The target is a MarR family transcriptional regulator: MNKPIGYWIKRLDAALEAQLDATLSRIKLTRRQWHALGALSEGAMLPDQLEDILQPLWGGDTKLRERELAALVGRGLITMIDHRLALSEHGRDTYHQAQRLVEDAREDLSMGIGIDEYAMALSVLERMSLNAERLTR

The starting antibody Fv, numbered sequentially along each chain, is: VH: QVQLVQSGAEVKKPGASVKVSCKASGYSFTEDTLSWVRQAPGQGLEWMGWIFALFGVTNYAQKLQGRVTMTTDTSTSTAYMELRSLRSDDTAVYYCARIPNGGKDDNGLWGRGTLVTVSS VL: DIQMTQSPSSVSASVGDRVTITCRASQGIDKLLAWYQQKPGKAPKLLIYAGDRLESGVPSRFSGSGSGTDFTLTISSLQPEDFATYYCQQYDDMKHTFGGGTKVEIK

Modelled complex:
Amino acid sequence: MNKPIGYWIKRLDAALEAQLDATLSRIKLTRRQWHALGALSEGAMLPDQLEDILQPLWGGDTKLRERELAALVGRGLITMIDHRLALSEHGRDTYHQAQRLVEDAREDLSMGIGIDEYAMALSVLERMSLNAERLTR
Amino acid sequence: QVQLVQSGAEVKKPGASVKVSCKASGYSFTEDTLSWVRQAPGQGLEWMGWIFALFGVTNYAQKLQGRVTMTTDTSTSTAYMELRSLRSDDTAVYYCARIPNGGKDDNGLWGRGTLVTVSS
Amino acid sequence: DIQMTQSPSSVSASVGDRVTITCRASQGIDKLLAWYQQKPGKAPKLLIYAGDRLESGVPSRFSGSGSGTDFTLTISSLQPEDFATYYCQQYDDMKHTFGGGTKVEIK
Repeated sequence: MNKPIGYWIKRLDAALEAQLDATLSRIKLTRRQWHALGALSEGAMLPDQLEDILQPLWGGDTKLRERELAALVGRGLITMIDHRLALSEHGRDTYHQAQRLVEDAREDLSMGIGIDEYAMALSVLERMSLNAERLTR
Repeated sequence: QVQLVQSGAEVKKPGASVKVSCKASGYSFTEDTLSWVRQAPGQGLEWMGWIFALFGVTNYAQKLQGRVTMTTDTSTSTAYMELRSLRSDDTAVYYCARIPNGGKDDNGLWGRGTLVTVSS
Repeated sequence: DIQMTQSPSSVSASVGDRVTITCRASQGIDKLLAWYQQKPGKAPKLLIYAGDRLESGVPSRFSGSGSGTDFTLTISSLQPEDFATYYCQQYDDMKHTFGGGTKVEIK
């Protein structure tokens, strides 16, 4: 019996999230912390500006957000300068280390999959997403 | 110019509580993360916990969990450390200090310490 | 909690000597380690942060090295004012533990 595409989408999504969490845990980062470092890699910003960027990713749990950001400050990975949150030098180094680890893990994901196969899969998923969005308008 | 000014020495009996204050001046207190560190006579430094003043988020040493509370009052730029159910081995000098950080000119800011003596 | 093992616990040295103090973390702490100097009756003074970054106003005879689990503080030529107790502290995780200290004494 063939599984439908939704089965594989859910299965792959769960596996990717678990892989990301496991990868980031090797350098003591949560996924939320990685999102925050990523946003701040683009430049220092006011806490409210960072909130606006991260809220779609984190949802509305303000206490969790504050705890995650305070943990990054407590580790010296982000700091406050002139009322703005910014990566410290170590924070930028840690973010780059995380990027390398995540990239390495993604290369393993595509083992045995040709570049044309991957490109076709991306095209199919994008087109199905657009079709599904039209159906739910 | 930038300094942390701590409250004076205290003598307490076992079972009591103590609340040590640490007043920050010359900088933005709400942007700071402060550690509390204690040192028993003739002993090394023991980290007690930190507080990030912006959010009031705390983290405590495991052995002190349940006995310690760290708070801030932003209107007076003052941090507080309260230690409850005092025992004789809580006799120590209690310091407040800025955490190590590469982004500020005075990364090594420490209060002068507050001696707390617990004796029957 | 990350344990910090500092050695030696004490060292006797003469003015002009090179002094080396080590700290070992029970797990990797990247470069997130500080070194402090403390004289009797005084608060600790930050010397080194981020493993090897010299704090402003600290003499260049002090240097830090290491990453991961093994860290070293070096005083290249000991001065009379350097007789003190030295501590390391990690701040890589939420709990900022100290080493046990190293007392540097006059021989």

All structures and outcomes described here are computed predictions, not measurements.

In the first trial the binder is altered by H to Y at light position 96, and its predicted grip on the target tightens. Both rings lie against target G74 and hydrogen-bond to its backbone, but the larger tyrosine may better cover the helix surface that glycine leaves open. Heavy N101 gains a backbone hydrogen bond with target G76, and light M94 reaches target G74 and R75, although some polar contacts elsewhere lapse. This design becomes the template, the best so far, on which further substitutions are made.

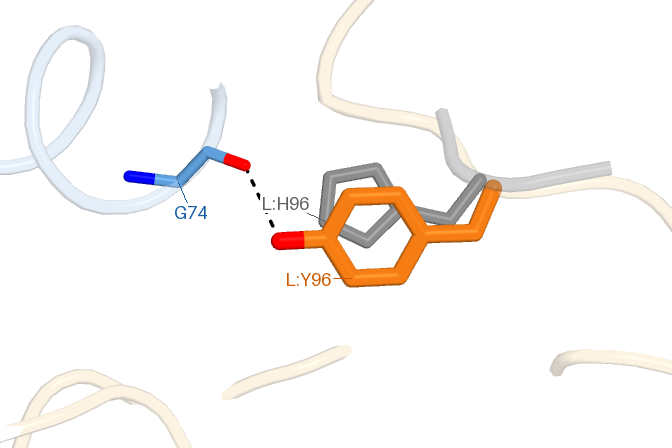
H to Y at light position 96 beside target G74, with the old side chain gray, the new one orange and the target blue. Dashes in these pictures mark polar contacts in a single prediction; the description keeps to bonds found in a majority of the models.

With K to H at heavy position 104, the modelled interaction is essentially undisturbed. Lysine hydrogen-bonds to the backbone of target M80, whereas histidine rests against target T79 and I81. One kind of contact appears to compensate for the other, and the template keeps lysine.

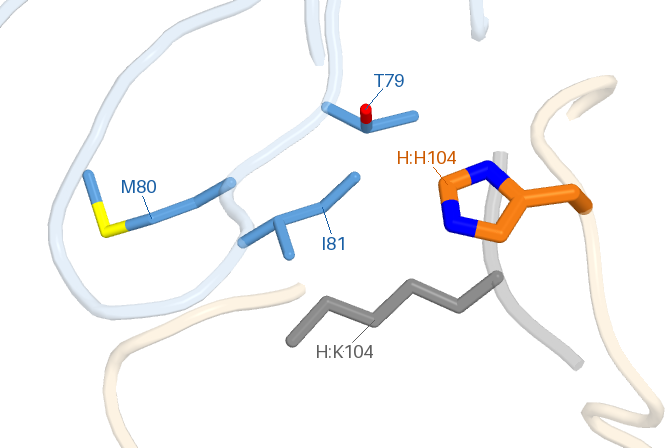
K to H at heavy position 104, with target T79, M80 and I81.

If W to Q at heavy position 50 is engineered into the template, the target is expected to find it a far looser partner. Tryptophan covers target A70 and G74, small residues a helical turn apart. Flexible, polar glutamine probably cannot replace that broad surface, and the variant has no reliably modelled binding position.

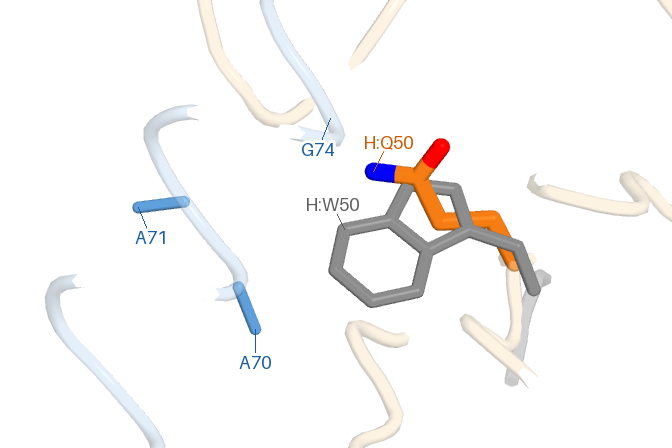
W to Q at heavy position 50, with target A70, A71 and G74.

Together, G to R at heavy position 102, R to K at light position 53 and Y to F at light position 91 leave a binder predicted to be about as good as the template. The new arginine hydrogen-bonds to the backbone of target V73, but heavy N101 loses its bond with target G76, perhaps cancelling the benefit. Neither light position engages the target much, before or after. None of these substitutions is kept.

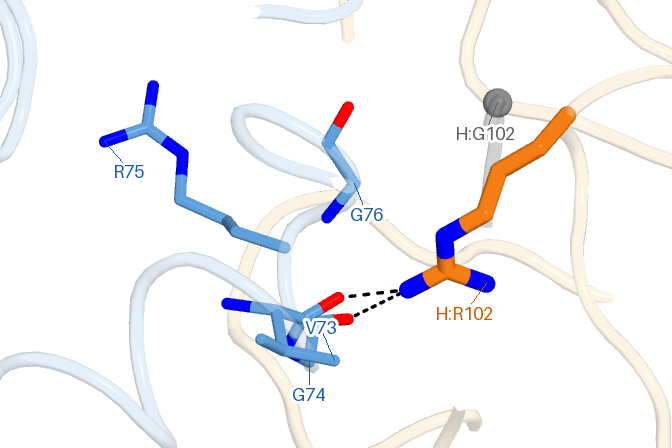
G to R at heavy position 102, with target V73 through G76.

The predicted outcome for D to Q at light position 92, compared with the template, is a loss. Aspartate forms a salt bridge with target K28 and, through its backbone, a hydrogen bond to target R75. Neutral glutamine only grazes them. A new hydrogen bond from light Q27 to target K28 seems a poor replacement for the charge pair.

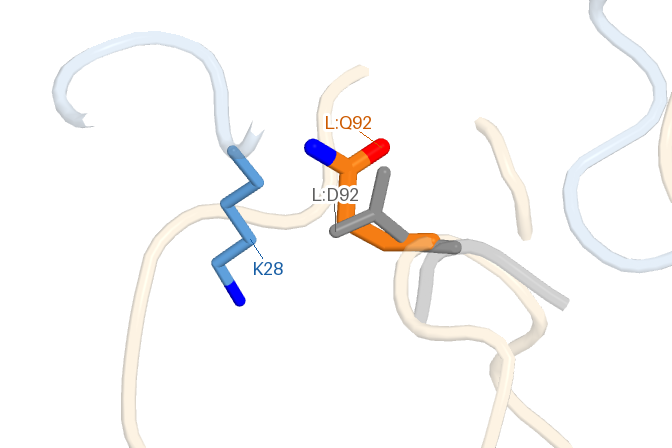
D to Q at light position 92, with target K28.

For E to K at heavy position 31, G to A at heavy position 102 and D to N at light position 92, the takeaway is that predicted binding deteriorates sharply. In the template, heavy E31 touches target M80 and hydrogen-bonds to the backbone of target H83, while light D92 pairs with target K28. The variant cannot be placed with confidence. Losing both acids is a plausible cause, but the effects are not separable.

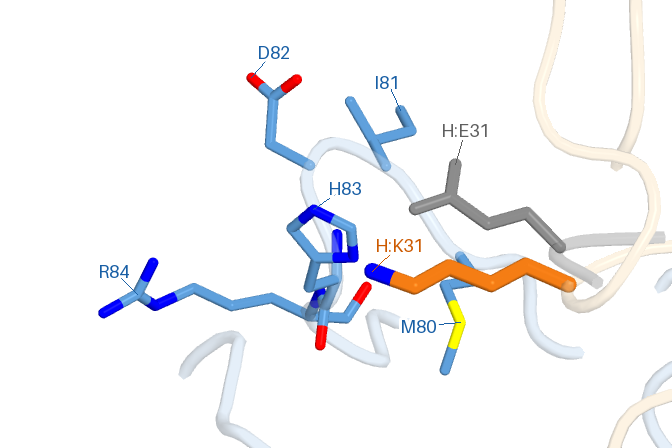
E to K at heavy position 31, overlaid on the template's pose, with target M80 through R84.

The binder is next altered by E to D at position 31, N to T at position 101 and K to E at position 104, all heavy, and its modelled grip loosens greatly. The original residues hydrogen-bond to the target backbone: E31 at H83, N101 at V73 and G76, and K104 at M80. All these bonds vanish. Even aspartate, which preserves the charge, keeps only the contact with target M80, suggesting that reach matters.

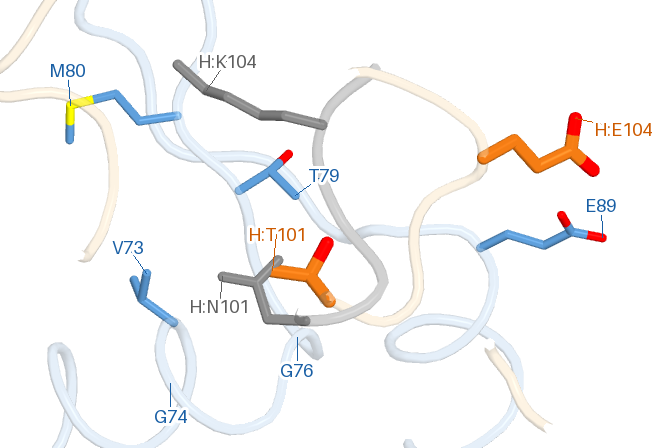
N to T at heavy position 101 and K to E at heavy position 104, with target V73, G76, M80 and E89.

Owing to D to E at light position 92, the computed interaction is reinforced. Glutamate gives up the backbone hydrogen bond to target R75, but retains the salt bridge with target K28 and now also lies against that lysine. The extra methylene probably adds packing while preserving the charge that glutamine lacks. This design becomes the template.

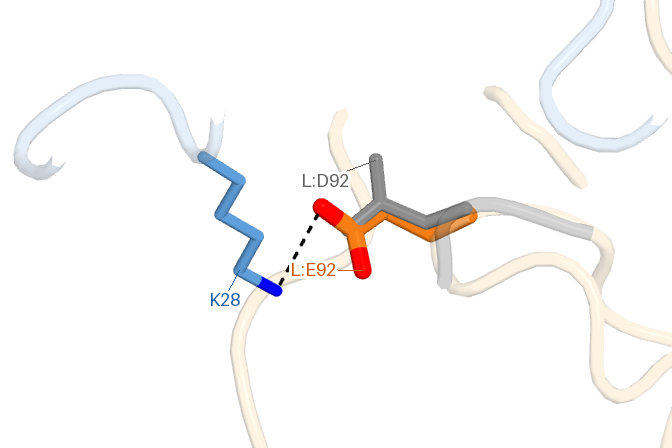
D to E at light position 92, with target K28.

If G to A at heavy position 103 is introduced, the target is predicted to find a much unchanged partner. Glycine skims target G76, T79 and S88, and alanine settles against G76. The added methyl group apparently contributes little and is not retained.

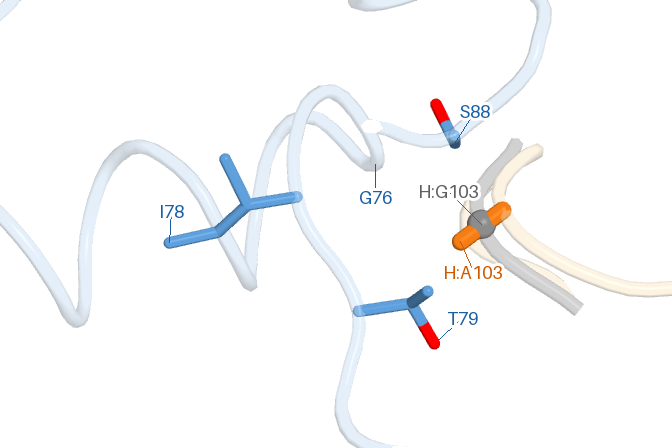
G to A at heavy position 103, with target G76, I78, T79 and S88.

The heavy substitutions E to M at position 31, D to V at position 32 and F to H at position 55 leave a far weaker binder in the prediction. Methionine cannot reproduce the glutamate's hydrogen bonds to the backbone of target D82 and H83. Histidine is more polar than the phenylalanine that meets target E66 and L69, while heavy D32 has little contact to lose. No dependable complex emerges, so the cause remains uncertain.

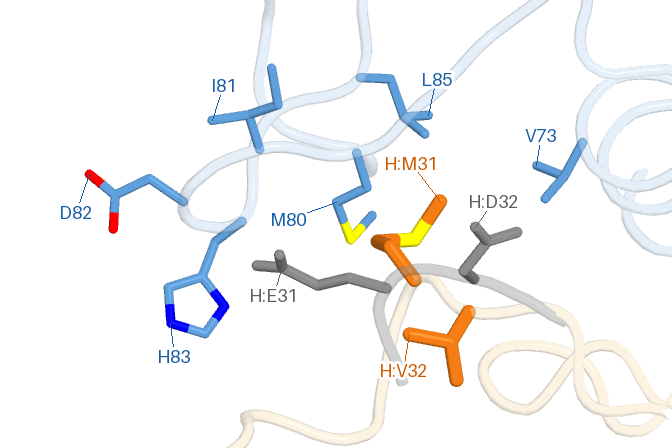
E to M at heavy position 31 and D to V at heavy position 32, overlaid on the template's pose, with target V73, M80, D82 and H83.

Against the template, the computed outcome for F to L at heavy position 55 is a wash. The ring's contacts with target E66 and L69 give way to a hydrogen bond from the leucine backbone to target R65. Heavy W50 gains contact with target V73 as heavy F52 leaves target A70. The ring seems dispensable, but the template stays as it is.

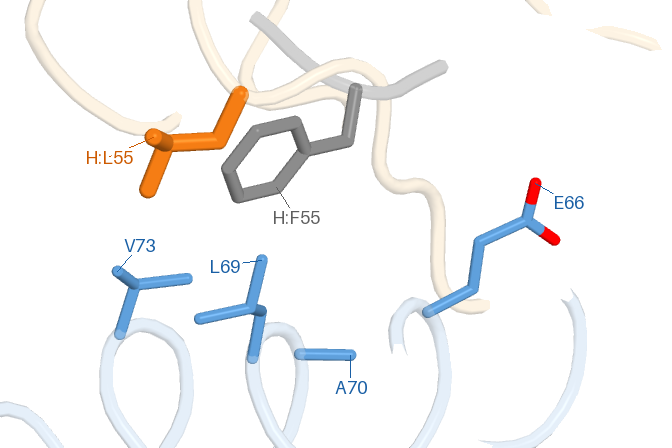
F to L at heavy position 55, with target E66, L69, A70 and V73.

The verdict on Y to D at light position 96 is that predicted binding deteriorates severely. Tyrosine hydrogen-bonds to the backbone of target G74, as histidine does, whereas aspartate yields no trustworthy bound arrangement. A short carboxylate probably lacks both the reach and the hydrogen-bond donor that either ring offers.

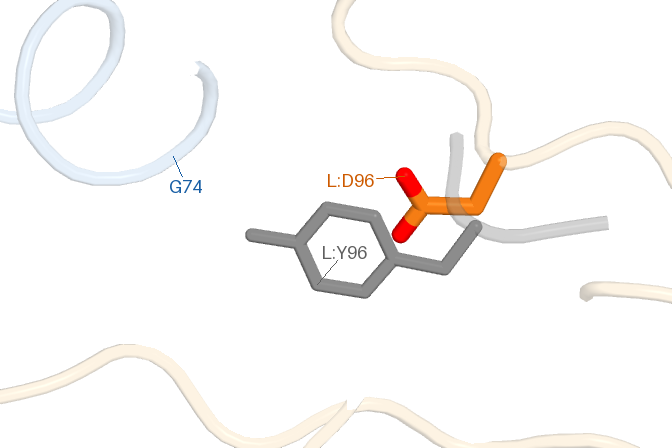
Y to D at light position 96, with target G74.

The binder is altered by T to L at heavy position 33, F to L at heavy position 55 and M to E at light position 94, and its predicted grip tightens. Heavy L33 makes a hydrophobic contact with target V73, which threonine only brushes. Heavy L55 again bonds through its backbone to target R65 and now touches target L85. Light E94 lies along target A70, A71 and G74, where methionine covers A71, G74 and R75. Since heavy L55 alone is neutral, the gain probably involves one or both of its companions. All three enter the template.

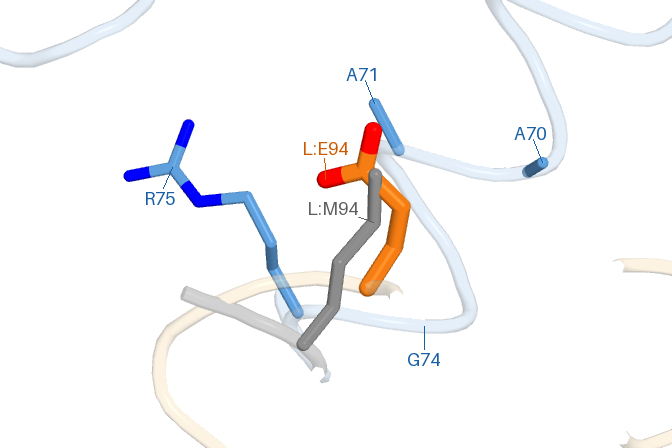
M to E at light position 94, with target A70, A71, G74 and R75.

After K to R at light position 95, the modelled interaction is largely undisturbed. Neither side chain has a lasting contact with the target, and the charge is conserved. The template keeps lysine.

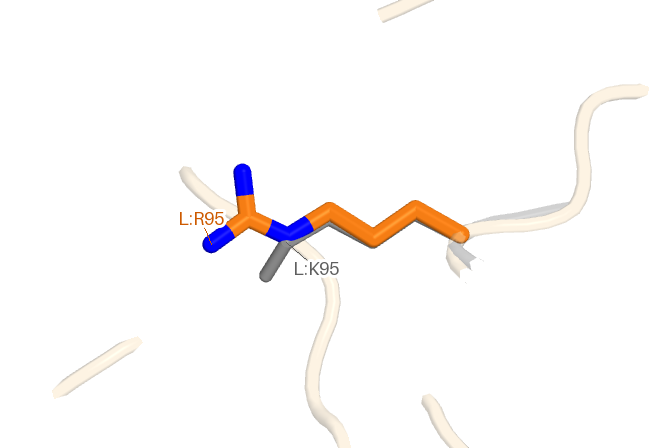
K to R at light position 95, with no target residue near enough to draw.

If W to V at heavy position 50 is built in, the target is expected to find a much looser partner. Tryptophan now spans target A70, V73 and G74, and with valine the binder's placement becomes uncertain. Since nonpolar valine fails as polar glutamine does, the size and flatness of the ring probably matter beyond its hydrophobicity.

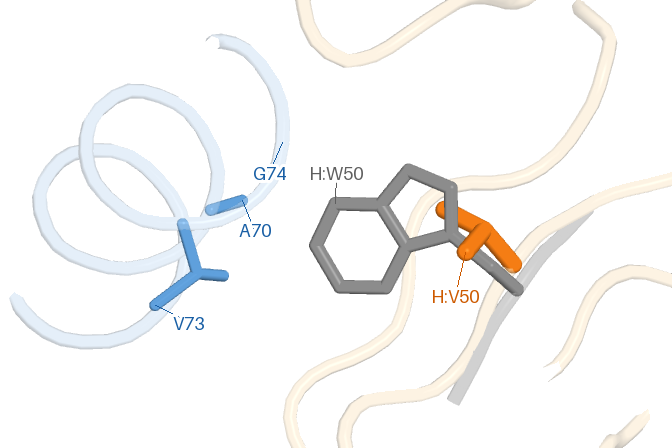
W to V at heavy position 50, overlaid on the template's pose, with target A70, V73 and G74.

Combining E to V at position 31, V to L at position 57 and G to H at position 102, all heavy, leaves a binder predicted to be weaker. Heavy V31 loses the hydrogen bond to target H83 and scarcely reaches target M80. Heavy L57 trades target A70 for E66 and V73, and heavy H102 meets target H90, while heavy T58 loses its hydrogen bonds to target E66. The new packing apparently fails to repay the lost bonds, though no single substitution can be blamed.

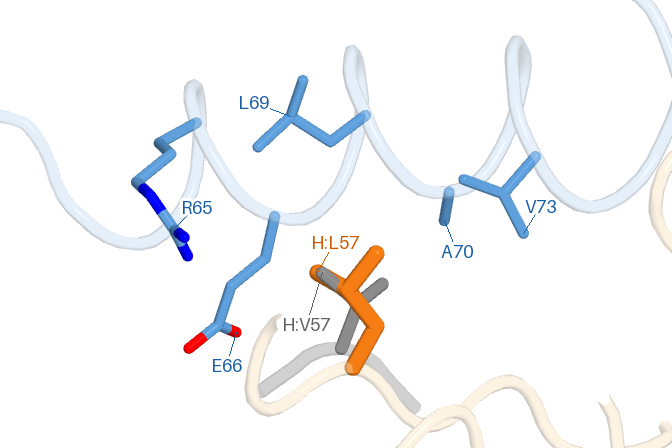
V to L at heavy position 57, with target E66, L69, A70 and V73.

The predicted outcome for L to A at heavy position 54 is about even with the template. Leucine touches target P47 and M80, and alanine keeps only M80. Heavy L55 takes over target P47 while losing its bond to R65, and heavy E31 gains bonds to the target backbone, which may offset the lost bulk. The template keeps leucine.

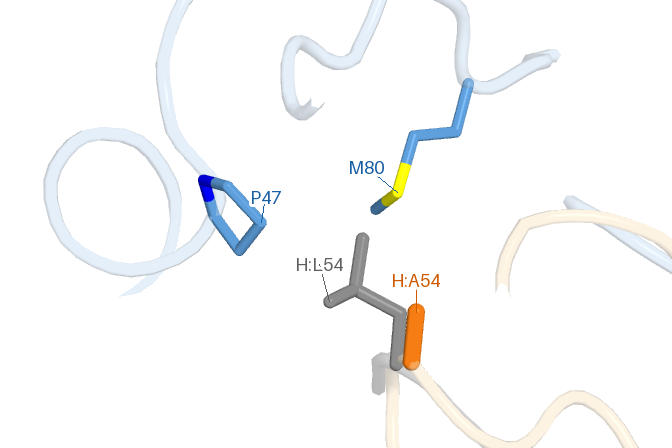
L to A at heavy position 54, with target P47 and M80.

The best design carries heavy L33 and L55 with light E92, E94 and Y96. It has a confidently modelled interface and is predicted to bind far better than the starting antibody: VH: QVQLVQSGAEVKKPGASVKVSCKASGYSFTEDLLSWVRQAPGQGLEWMGWIFALLGVTNYAQKLQGRVTMTTDTSTSTAYMELRSLRSDDTAVYYCARIPNGGKDDNGLWGRGTLVTVSS VL: DIQMTQSPSSVSASVGDRVTITCRASQGIDKLLAWYQQKPGKAPKLLIYAGDRLESGVPSRFSGSGSGTDFTLTISSLQPEDFATYYCQQYEDEKYTFGGGTKVEIK

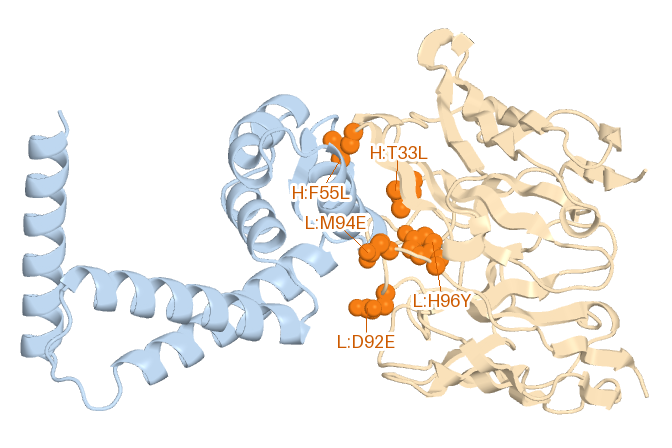
The final complex, with the target pale blue, the binder pale orange and the substituted side chains as orange spheres.

The predictions favor a binder that covers the target helix at A70, V73 and G74 with broad side chains: tryptophan at heavy 50 and a hydrogen-bonding ring, preferably tyrosine, at light 96. Target K28 calls for an acid at light 92, with glutamate ahead of aspartate. Leucines at heavy 33 and 55 and glutamate at light 94 are favored as a group.

Around this core, the predictions favor preserving the hydrogen bonds of heavy E31, T58 and N101, although that evidence comes only from combined substitutions. Heavy 54, 55, 103 and 104 and light 95 tolerate the single changes tried. The changes to avoid are removing the rings over target G74, neutralizing the partner of target K28, and giving up several polar contacts at once.